A minibinder against a Gemmata RNA methyltransferase

The binder covered a patch of the Gemmata RNA methyltransferase formed mainly by strands and their adjoining loops. Aromatic and aliphatic side chains lined much of this surface, with lysines and arginines alongside them. In the 70-residue starting design, the second helix lay across the patch and the first helix met a neighbouring loop. All structures and binding effects described here were inferred by computation, and none was observed experimentally.

Target sequence: MPGPRKTSAKATTDPQLVERVRVVLNGTRSVVEKKLFGGIAWLLNGNVCVGVWQRWLIARLGGDDVAALRDPNVRPFDITGKPMRGWVKVEPAGCATDDELRDWVQQCVAFVRTLPVK

Starting binder sequence: SLHERKLKEYQKRFAEINELAAKKNAPPSIYDNLVFLFFKIQGYKPGEDASEKEIEKMLKDYKEKVEAMN

The two are predicted to dock like this:
Amino acid sequence: MPGPRKTSAKATTDPQLVERVRVVLNGTRSVVEKKLFGGIAWLLNGNVCVGVWQRWLIARLGGDDVAALRDPNVRPFDITGKPMRGWVKVEPAGCATDDELRDWVQQCVAFVRTLPVK
Amino acid sequence: SLHERKLKEYQKRFAEINELAAKKNAPPSIYDNLVFLFFKIQGYKPGEDASEKEIEKMLKDYKEKVEAMN
Repeated sequence: MPGPRKTSAKATTDPQLVERVRVVLNGTRSVVEKKLFGGIAWLLNGNVCVGVWQRWLIARLGGDDVAALRDPNVRPFDITGKPMRGWVKVEPAGCATDDELRDWVQQCVAFVRTLPVK
Repeated sequence: SLHERKLKEYQKRFAEINELAAKKNAPPSIYDNLVFLFFKIQGYKPGEDASEKEIEKMLKDYKEKVEAMN
């Protein structure tokens, strides 16, 4: 079935995943949501913490990115073929449950809390 | 199309900056800048002078910043 894909030229951000991230971050102080072209980012103390782009959770893990990539549901954040150090993208299957999503988001929060406040 | 060529050019220049930052073991603050640039490029709209000017400025500024790192 050729599905008409309104996203064939530009990917659309998954609104269900966005809402789920909002719920997880609801109790986290100093979080600002910023709409970006092609995605949404959440900043903690002025530092980008976690995002949603297309179907993926974009997770900022710092030095834990290498360990996270051992998970079959985790991919390098490398749209141009060159991974961005400290970042991964998590397939929907890797954050399908609220517990899984919360765990990813909390790891991002933990890393970003090590950064200077902006 | 001109749009597709511009987008591919921006993505290539972004990838070069990203690779250089990794080679130089860039601090976390550089990656805030790079992730914003990545998203700005993904949202590039053809015919919007302000969008193109902003992307060009960010590519130039971040390239120079990473090149200047020890």

A script chose the substitutions, all in the binder. Each variant was built on and compared with the working design, meaning the best design up to that point.

The first variant, p.Phe39His, replaced a second-helix ring that lay against target Leu36, Gly39 and Trp53. Predicted affinity stood below that of the starting design. The variant could not be placed on the target with confidence, so its contacts were unknown, but histidine's smaller, more polar ring may have suited this nonpolar site poorly.

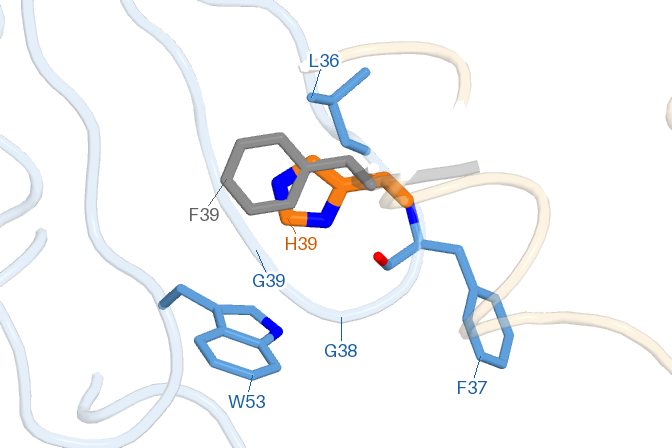
Close-up of p.Phe39His with target Leu36, Gly39 and Trp53, showing the old side chain in gray, the new one in orange and target residues in blue. The close-ups each come from a single predicted structure, whose polar contacts are dashed; the discussion ignores those that don't recur across predictions.

In the first helix, p.Asn18Ile removed an amide that hydrogen-bonded to the backbone of target Lys82 and Pro83. The computed binding outlook was negative. Isoleucine rested against target Lys82 and Met84, but its side chain cannot form hydrogen bonds, and nonpolar contact apparently did not compensate.

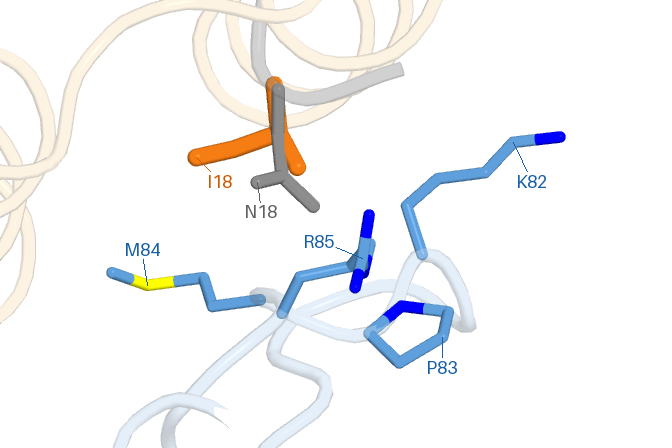
Close-up of p.Asn18Ile with target Lys82, Pro83 and Met84.

The pair p.Phe14Gln/p.Ala15Arg changed a ring resting on target Met84 and an alanine that grazed target Thr80 and Lys82. Per the model, binding moved sharply downward. No reliable bound arrangement emerged. Losing the ring or placing a positive charge near target Lys82 could each have contributed.

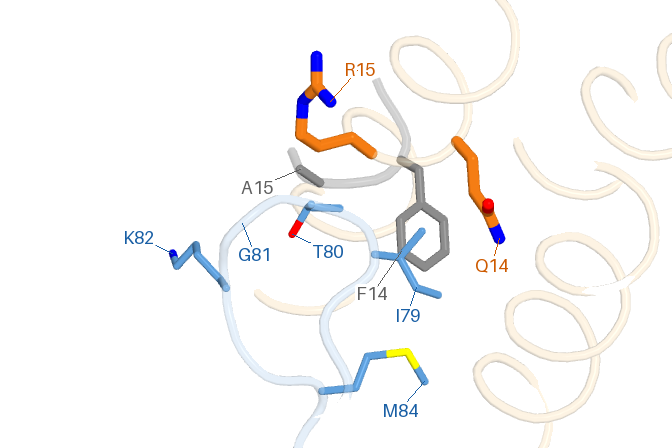
Close-up of p.Phe14Gln/p.Ala15Arg with target Ile79, Thr80, Lys82 and Met84.

Binder Asp32, the site of p.Asp32Gly, formed salt bridges with target Arg60 and Lys118, and both touched target Val48 and hydrogen-bonded to its backbone. The predicted effect was a reduction in binding. Glycine kept only a faint contact with Arg60. The missing carboxylate was the likely cause, and glycine may also have loosened the helix.

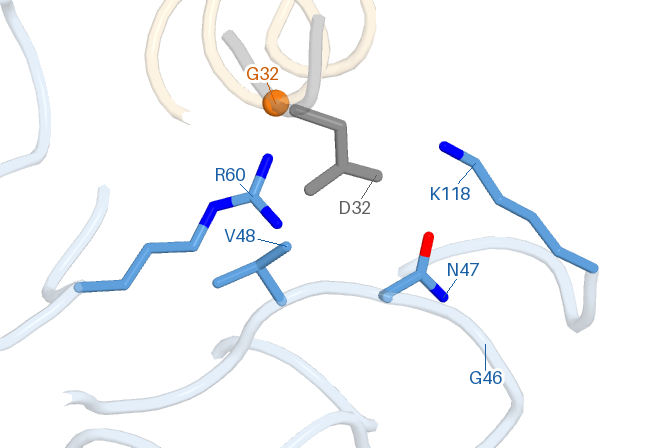
Close-up of p.Asp32Gly with target Val48, Arg60 and Lys118.

Near the start of the second helix, p.Pro28Glu replaced a proline that touched target Leu115 and hydrogen-bonded through its backbone to target Arg60. Modelled affinity stood above that of the working design. Glutamate kept those interactions, added a salt bridge to Arg60 and reached target Phe111. Its length probably let it cover nonpolar surface while presenting a complementary charge. The substitution was carried forward.

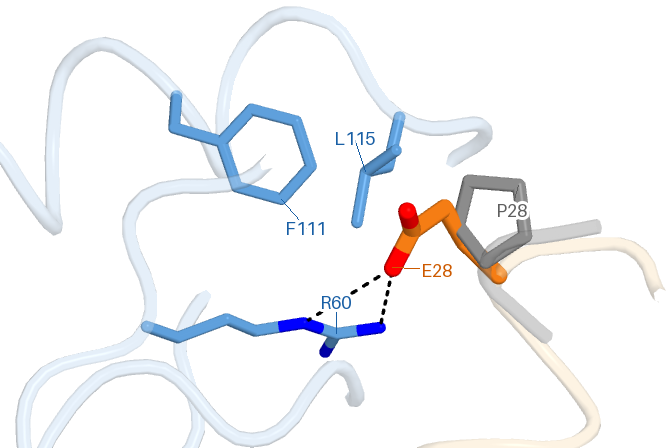
Close-up of p.Pro28Glu with target Arg60, Phe111 and Leu115.

With p.Phe39Tyr, a hydroxyl was added to the ring that now contacted target Leu36 and Trp53. The expected binding outlook was neutral. Tyrosine retained those partners and also touched target Gly39, suggesting that the six-membered ring did the useful work and the hydroxyl was merely tolerated. The working design kept phenylalanine.

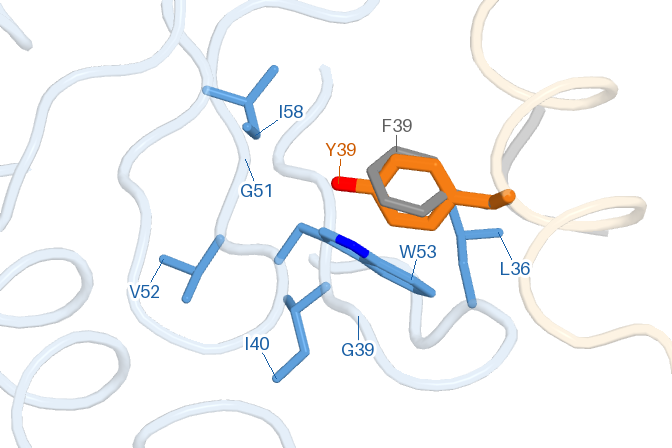
Close-up of p.Phe39Tyr with target Leu36, Gly39 and Trp53.

The variant p.Ser29Asp/p.Lys40Glu altered a serine that brushed target Lys118 and a lysine with no consistent target contact in the working design. According to the model, binding moved upward. Asp29 still only brushed Lys118, while Glu40 settled against target Phe37. Elsewhere, binder Val35 gained contact with target Met84, and binder Phe39 with target Gly38. A more negative binder may have complemented the target's basic residues, although neither substitution could be credited alone. Both entered the working design.

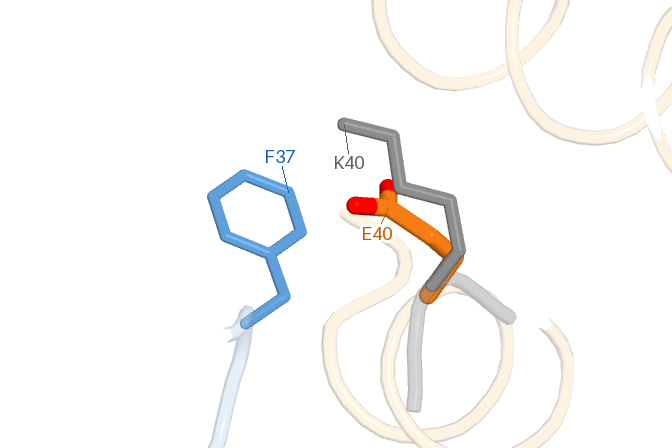
Close-up of p.Lys40Glu with target Phe37.

At this stage binder Phe14 leaned on target Ile79, and p.Phe14Leu exchanged its ring for a branched side chain. The computed effect was a large reduction in binding. Leucine touched target Ile79 and Thr80, but binder Gln11 lost Ile79, and binder Asn18 lost its hydrogen bond to target Lys82. The ring's bulk may have helped seat the first helix against this loop.

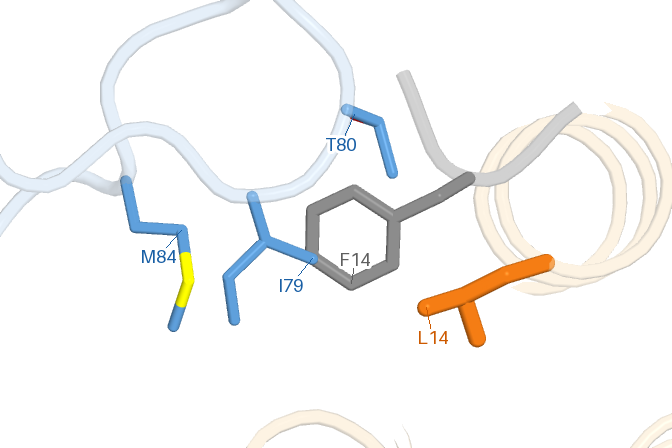
Close-up of p.Phe14Leu with target Ile79, Thr80 and Met84.

In the second helix, p.Phe38Ile replaced a ring in contact with target Trp53, Phe77 and Ile79. Predicted affinity stood far below that of the working design. Isoleucine kept Phe77 and Ile79 but no longer reached Trp53, and some first-helix contacts disappeared. Hydrophobicity alone seemed insufficient without the span of an aromatic ring.

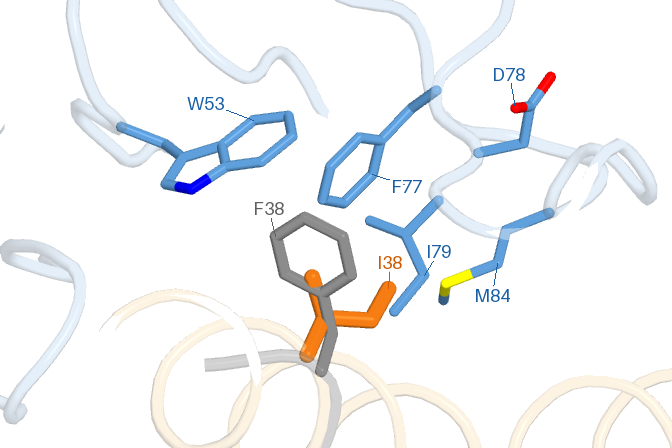
Close-up of p.Phe38Ile with target Trp53, Phe77 and Ile79.

The substitution p.Ala22Lys lengthened a first-helix residue whose backbone hydrogen-bonded to target Arg85. The modelled binding outlook was unfavourable. Lysine lay against Arg85 and bonded to the backbone of target Pro83, but the salt bridge from binder Glu19 to target Lys82 was lost. An extra positive charge was plausibly unwelcome beside this basic loop.

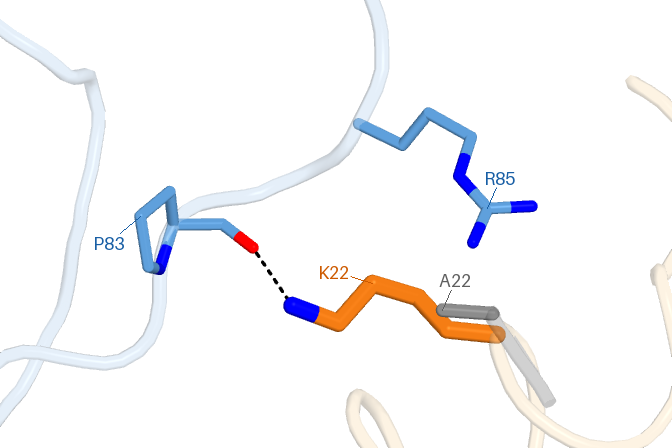
Close-up of p.Ala22Lys with target Pro83 and Arg85.

The variant p.Asn18Gln added a methylene to the asparagine, which bonded to the backbone of target Lys82 and Pro83 and now also touched target Met84. Per the model, binding moved downward. Glutamine kept only the bond to Lys82, and binder Asn25 lost its hydrogen bond to target Arg85. The longer side chain probably held the amide out of register with the loop.

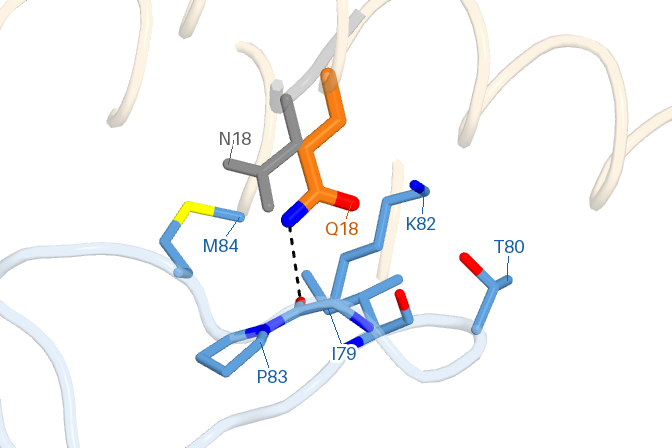
Close-up of p.Asn18Gln with target Lys82, Pro83 and Met84.

The pair p.Glu4Arg/p.Phe38Leu changed a first-helix glutamate with no lasting target contact and the ring lying against target Trp53, Phe77 and Ile79. The predicted effect was a reduction in binding. Arg4 found no steady partner, and Leu38, like isoleucine earlier, kept Phe77 and Ile79 but missed Trp53. That again suggested a need for the ring, although the charge reversal could have contributed.

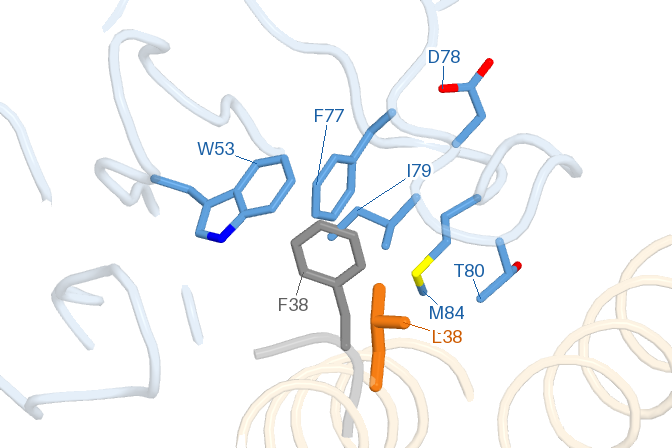
Close-up of p.Phe38Leu with target Trp53, Phe77 and Ile79.

Binder Phe39 was touching target Leu36, Gly38, Gly39 and Trp53 when p.Phe39Ile was tried. Computed affinity stood far below that of the working design. Isoleucine lost Trp53 while keeping the other partners. Together with the histidine and tyrosine variants, this suggested that the site needed a large, mostly nonpolar ring able to reach the tryptophan.

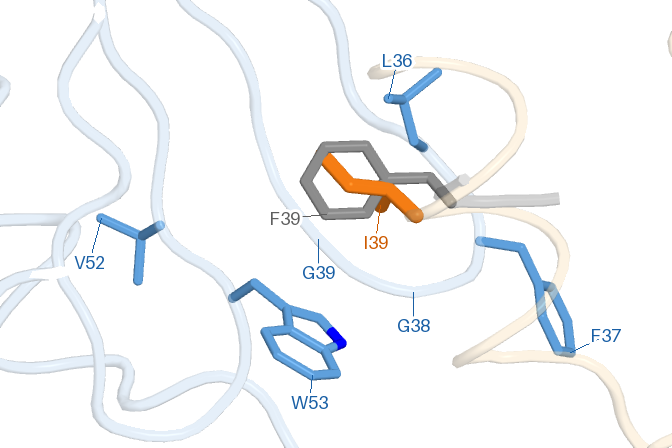
Close-up of p.Phe39Ile with target Leu36, Gly38, Gly39 and Trp53.

At the binder's N-terminus, p.Leu2Glu replaced a leucine that had no regular contact with the target. The predicted binding outlook was neutral. Glutamate made none either, so negative charge away from the interface appeared to offer little. It was not retained.

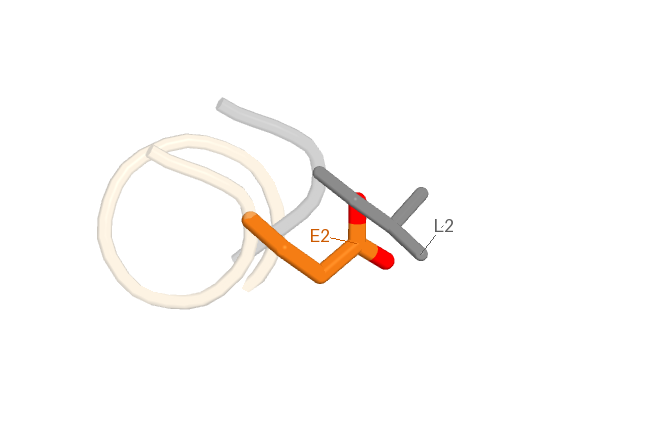
Close-up of p.Leu2Glu, with no target residue near enough to be drawn.

The variant p.Tyr31Thr shortened a second-helix side chain that rested on target Met84. In the model, binding moved steeply downward. Threonine only skimmed target Arg60 and Met84, and several first-helix contacts were lost, including the bond from binder Asn18 to target Lys82. The tyrosine ring had probably filled space beside the methionine and steadied the binder against that loop.

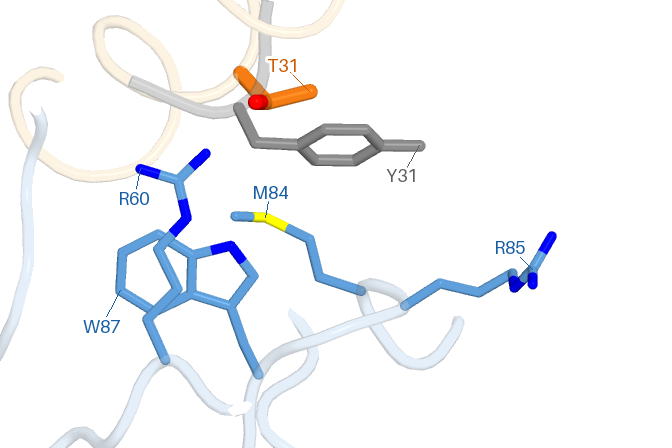
Close-up of p.Tyr31Thr with target Arg60, Met84, Arg85 and Trp87.

With p.Asn18Glu, an acid replaced the amide that bonded to the backbone of target Lys82 and Pro83 and touched target Met84. The expected effect was a large reduction in binding. Glutamate kept only the Met84 contact. A carboxylate cannot donate hydrogen bonds to backbone carbonyls and may be repelled by them. Taken together, the variants here implied a need for a short hydrogen-bond donor.

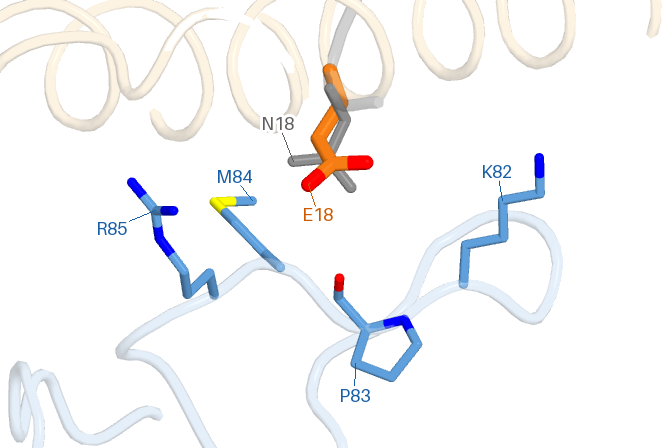
Close-up of p.Asn18Glu with target Lys82, Pro83 and Met84.

In the middle of the second helix, p.Val35Phe enlarged a side chain that contacted target Val48, Met84 and Trp87. Predicted affinity stood above that of the working design. Phenylalanine gave up Met84, kept Val48 and Trp87, and reached target Leu36, Ala41 and Phe77, apparently filling a hydrophobic hollow that valine had left partly empty. Binder Tyr31 shifted from target Met84 to Arg85, and binder Ile41 gained contact with target Ile79. The substitution joined the working design.

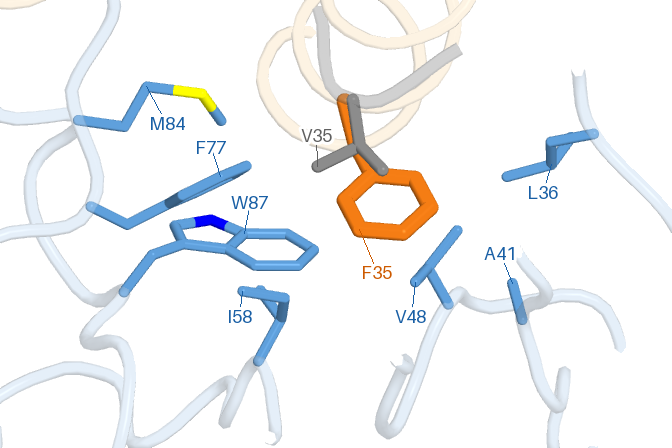
Close-up of p.Val35Phe with target Leu36, Ala41, Val48, Phe77 and Trp87.

The pair p.Ile30Val/p.Ala50Val altered residues in the second and third helices, neither in steady contact with the target. The computed binding outlook was neutral. The valines also stayed clear of the interface, which probably explained the result, and were not carried forward.

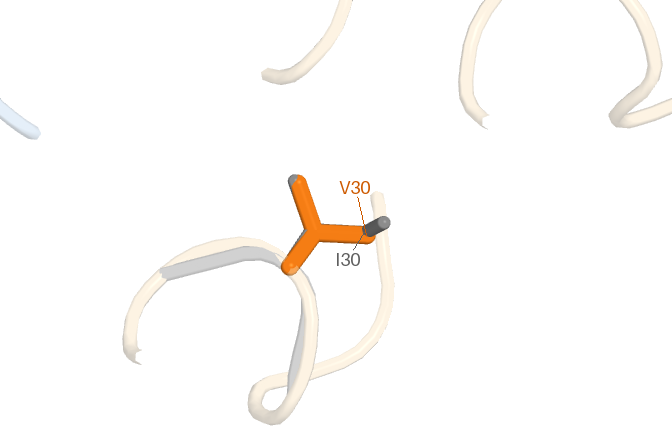
Close-up of p.Ile30Val, with no target residue in drawing range.

The substitution p.Glu19Asp shortened a first-helix acid that lay against target Lys82 and formed a salt bridge with it. Per the model, binding moved neither appreciably up nor down. Aspartate had no steady target contact, while binder Ala15 regained contact with Lys82. The salt bridge may have contributed little, or its loss may have been offset. Glutamate stayed in place.

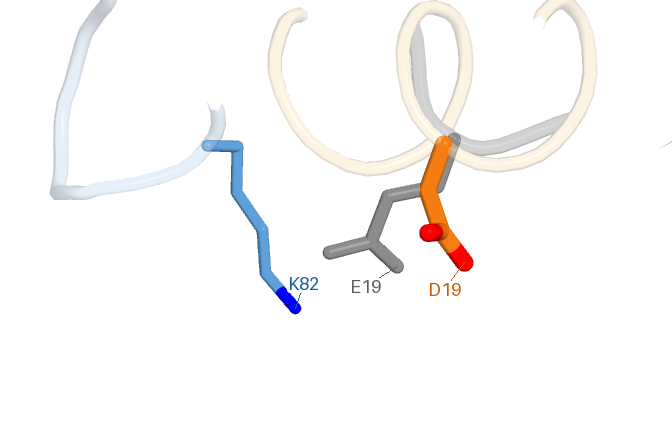
Close-up of p.Glu19Asp with target Lys82.

The best design overall was p.Pro28Glu/p.Ser29Asp/p.Val35Phe/p.Lys40Glu. It was predicted to bind far better than the starting design, and its interface was modelled with confidence.

Final binder sequence: SLHERKLKEYQKRFAEINELAAKKNAPEDIYDNLFFLFFEIQGYKPGEDASEKEIEKMLKDYKEKVEAMN

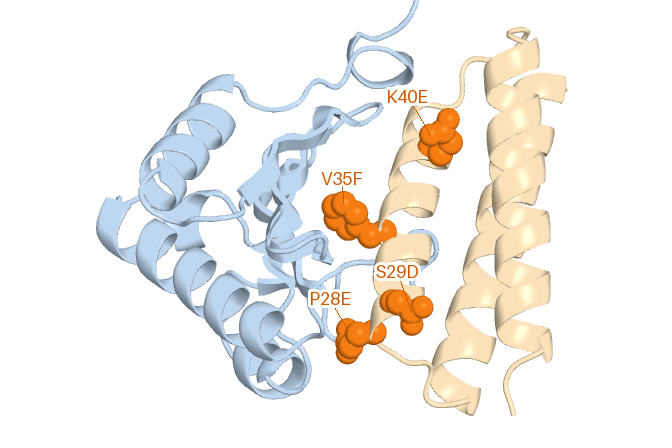
The final complex, with the target in pale blue, the binder in pale orange and side chains that differ from the start as orange spheres.

For this target, the predictions favoured an aromatic face on the binder's second helix. Binder Phe35 filled the space among target Leu36, Ala41, Val48, Phe77 and Trp87, while binder Phe38 and Phe39 reached target Trp53, with tyrosine tolerated at position 39. Binder Tyr31 and the first helix's Phe14 supplied rings along the target loop running from Ile79 to Arg85. Binder Phe36 also covered target Leu36 and Val48, but was never varied.

Among polar residues, the predictions favoured acids at binder positions 28 and 32, facing target Arg60 and, for Asp32, Lys118. Position 18 was best served by asparagine's short amide against the target backbone. Acids at binder positions 29 and 40 were favoured as a pair, whereas the salt bridge from position 19 appeared dispensable. The predictions argued against smaller or aliphatic replacements for the interface rings, glycine at position 32, and lysine at position 22 beside the target's basic loop.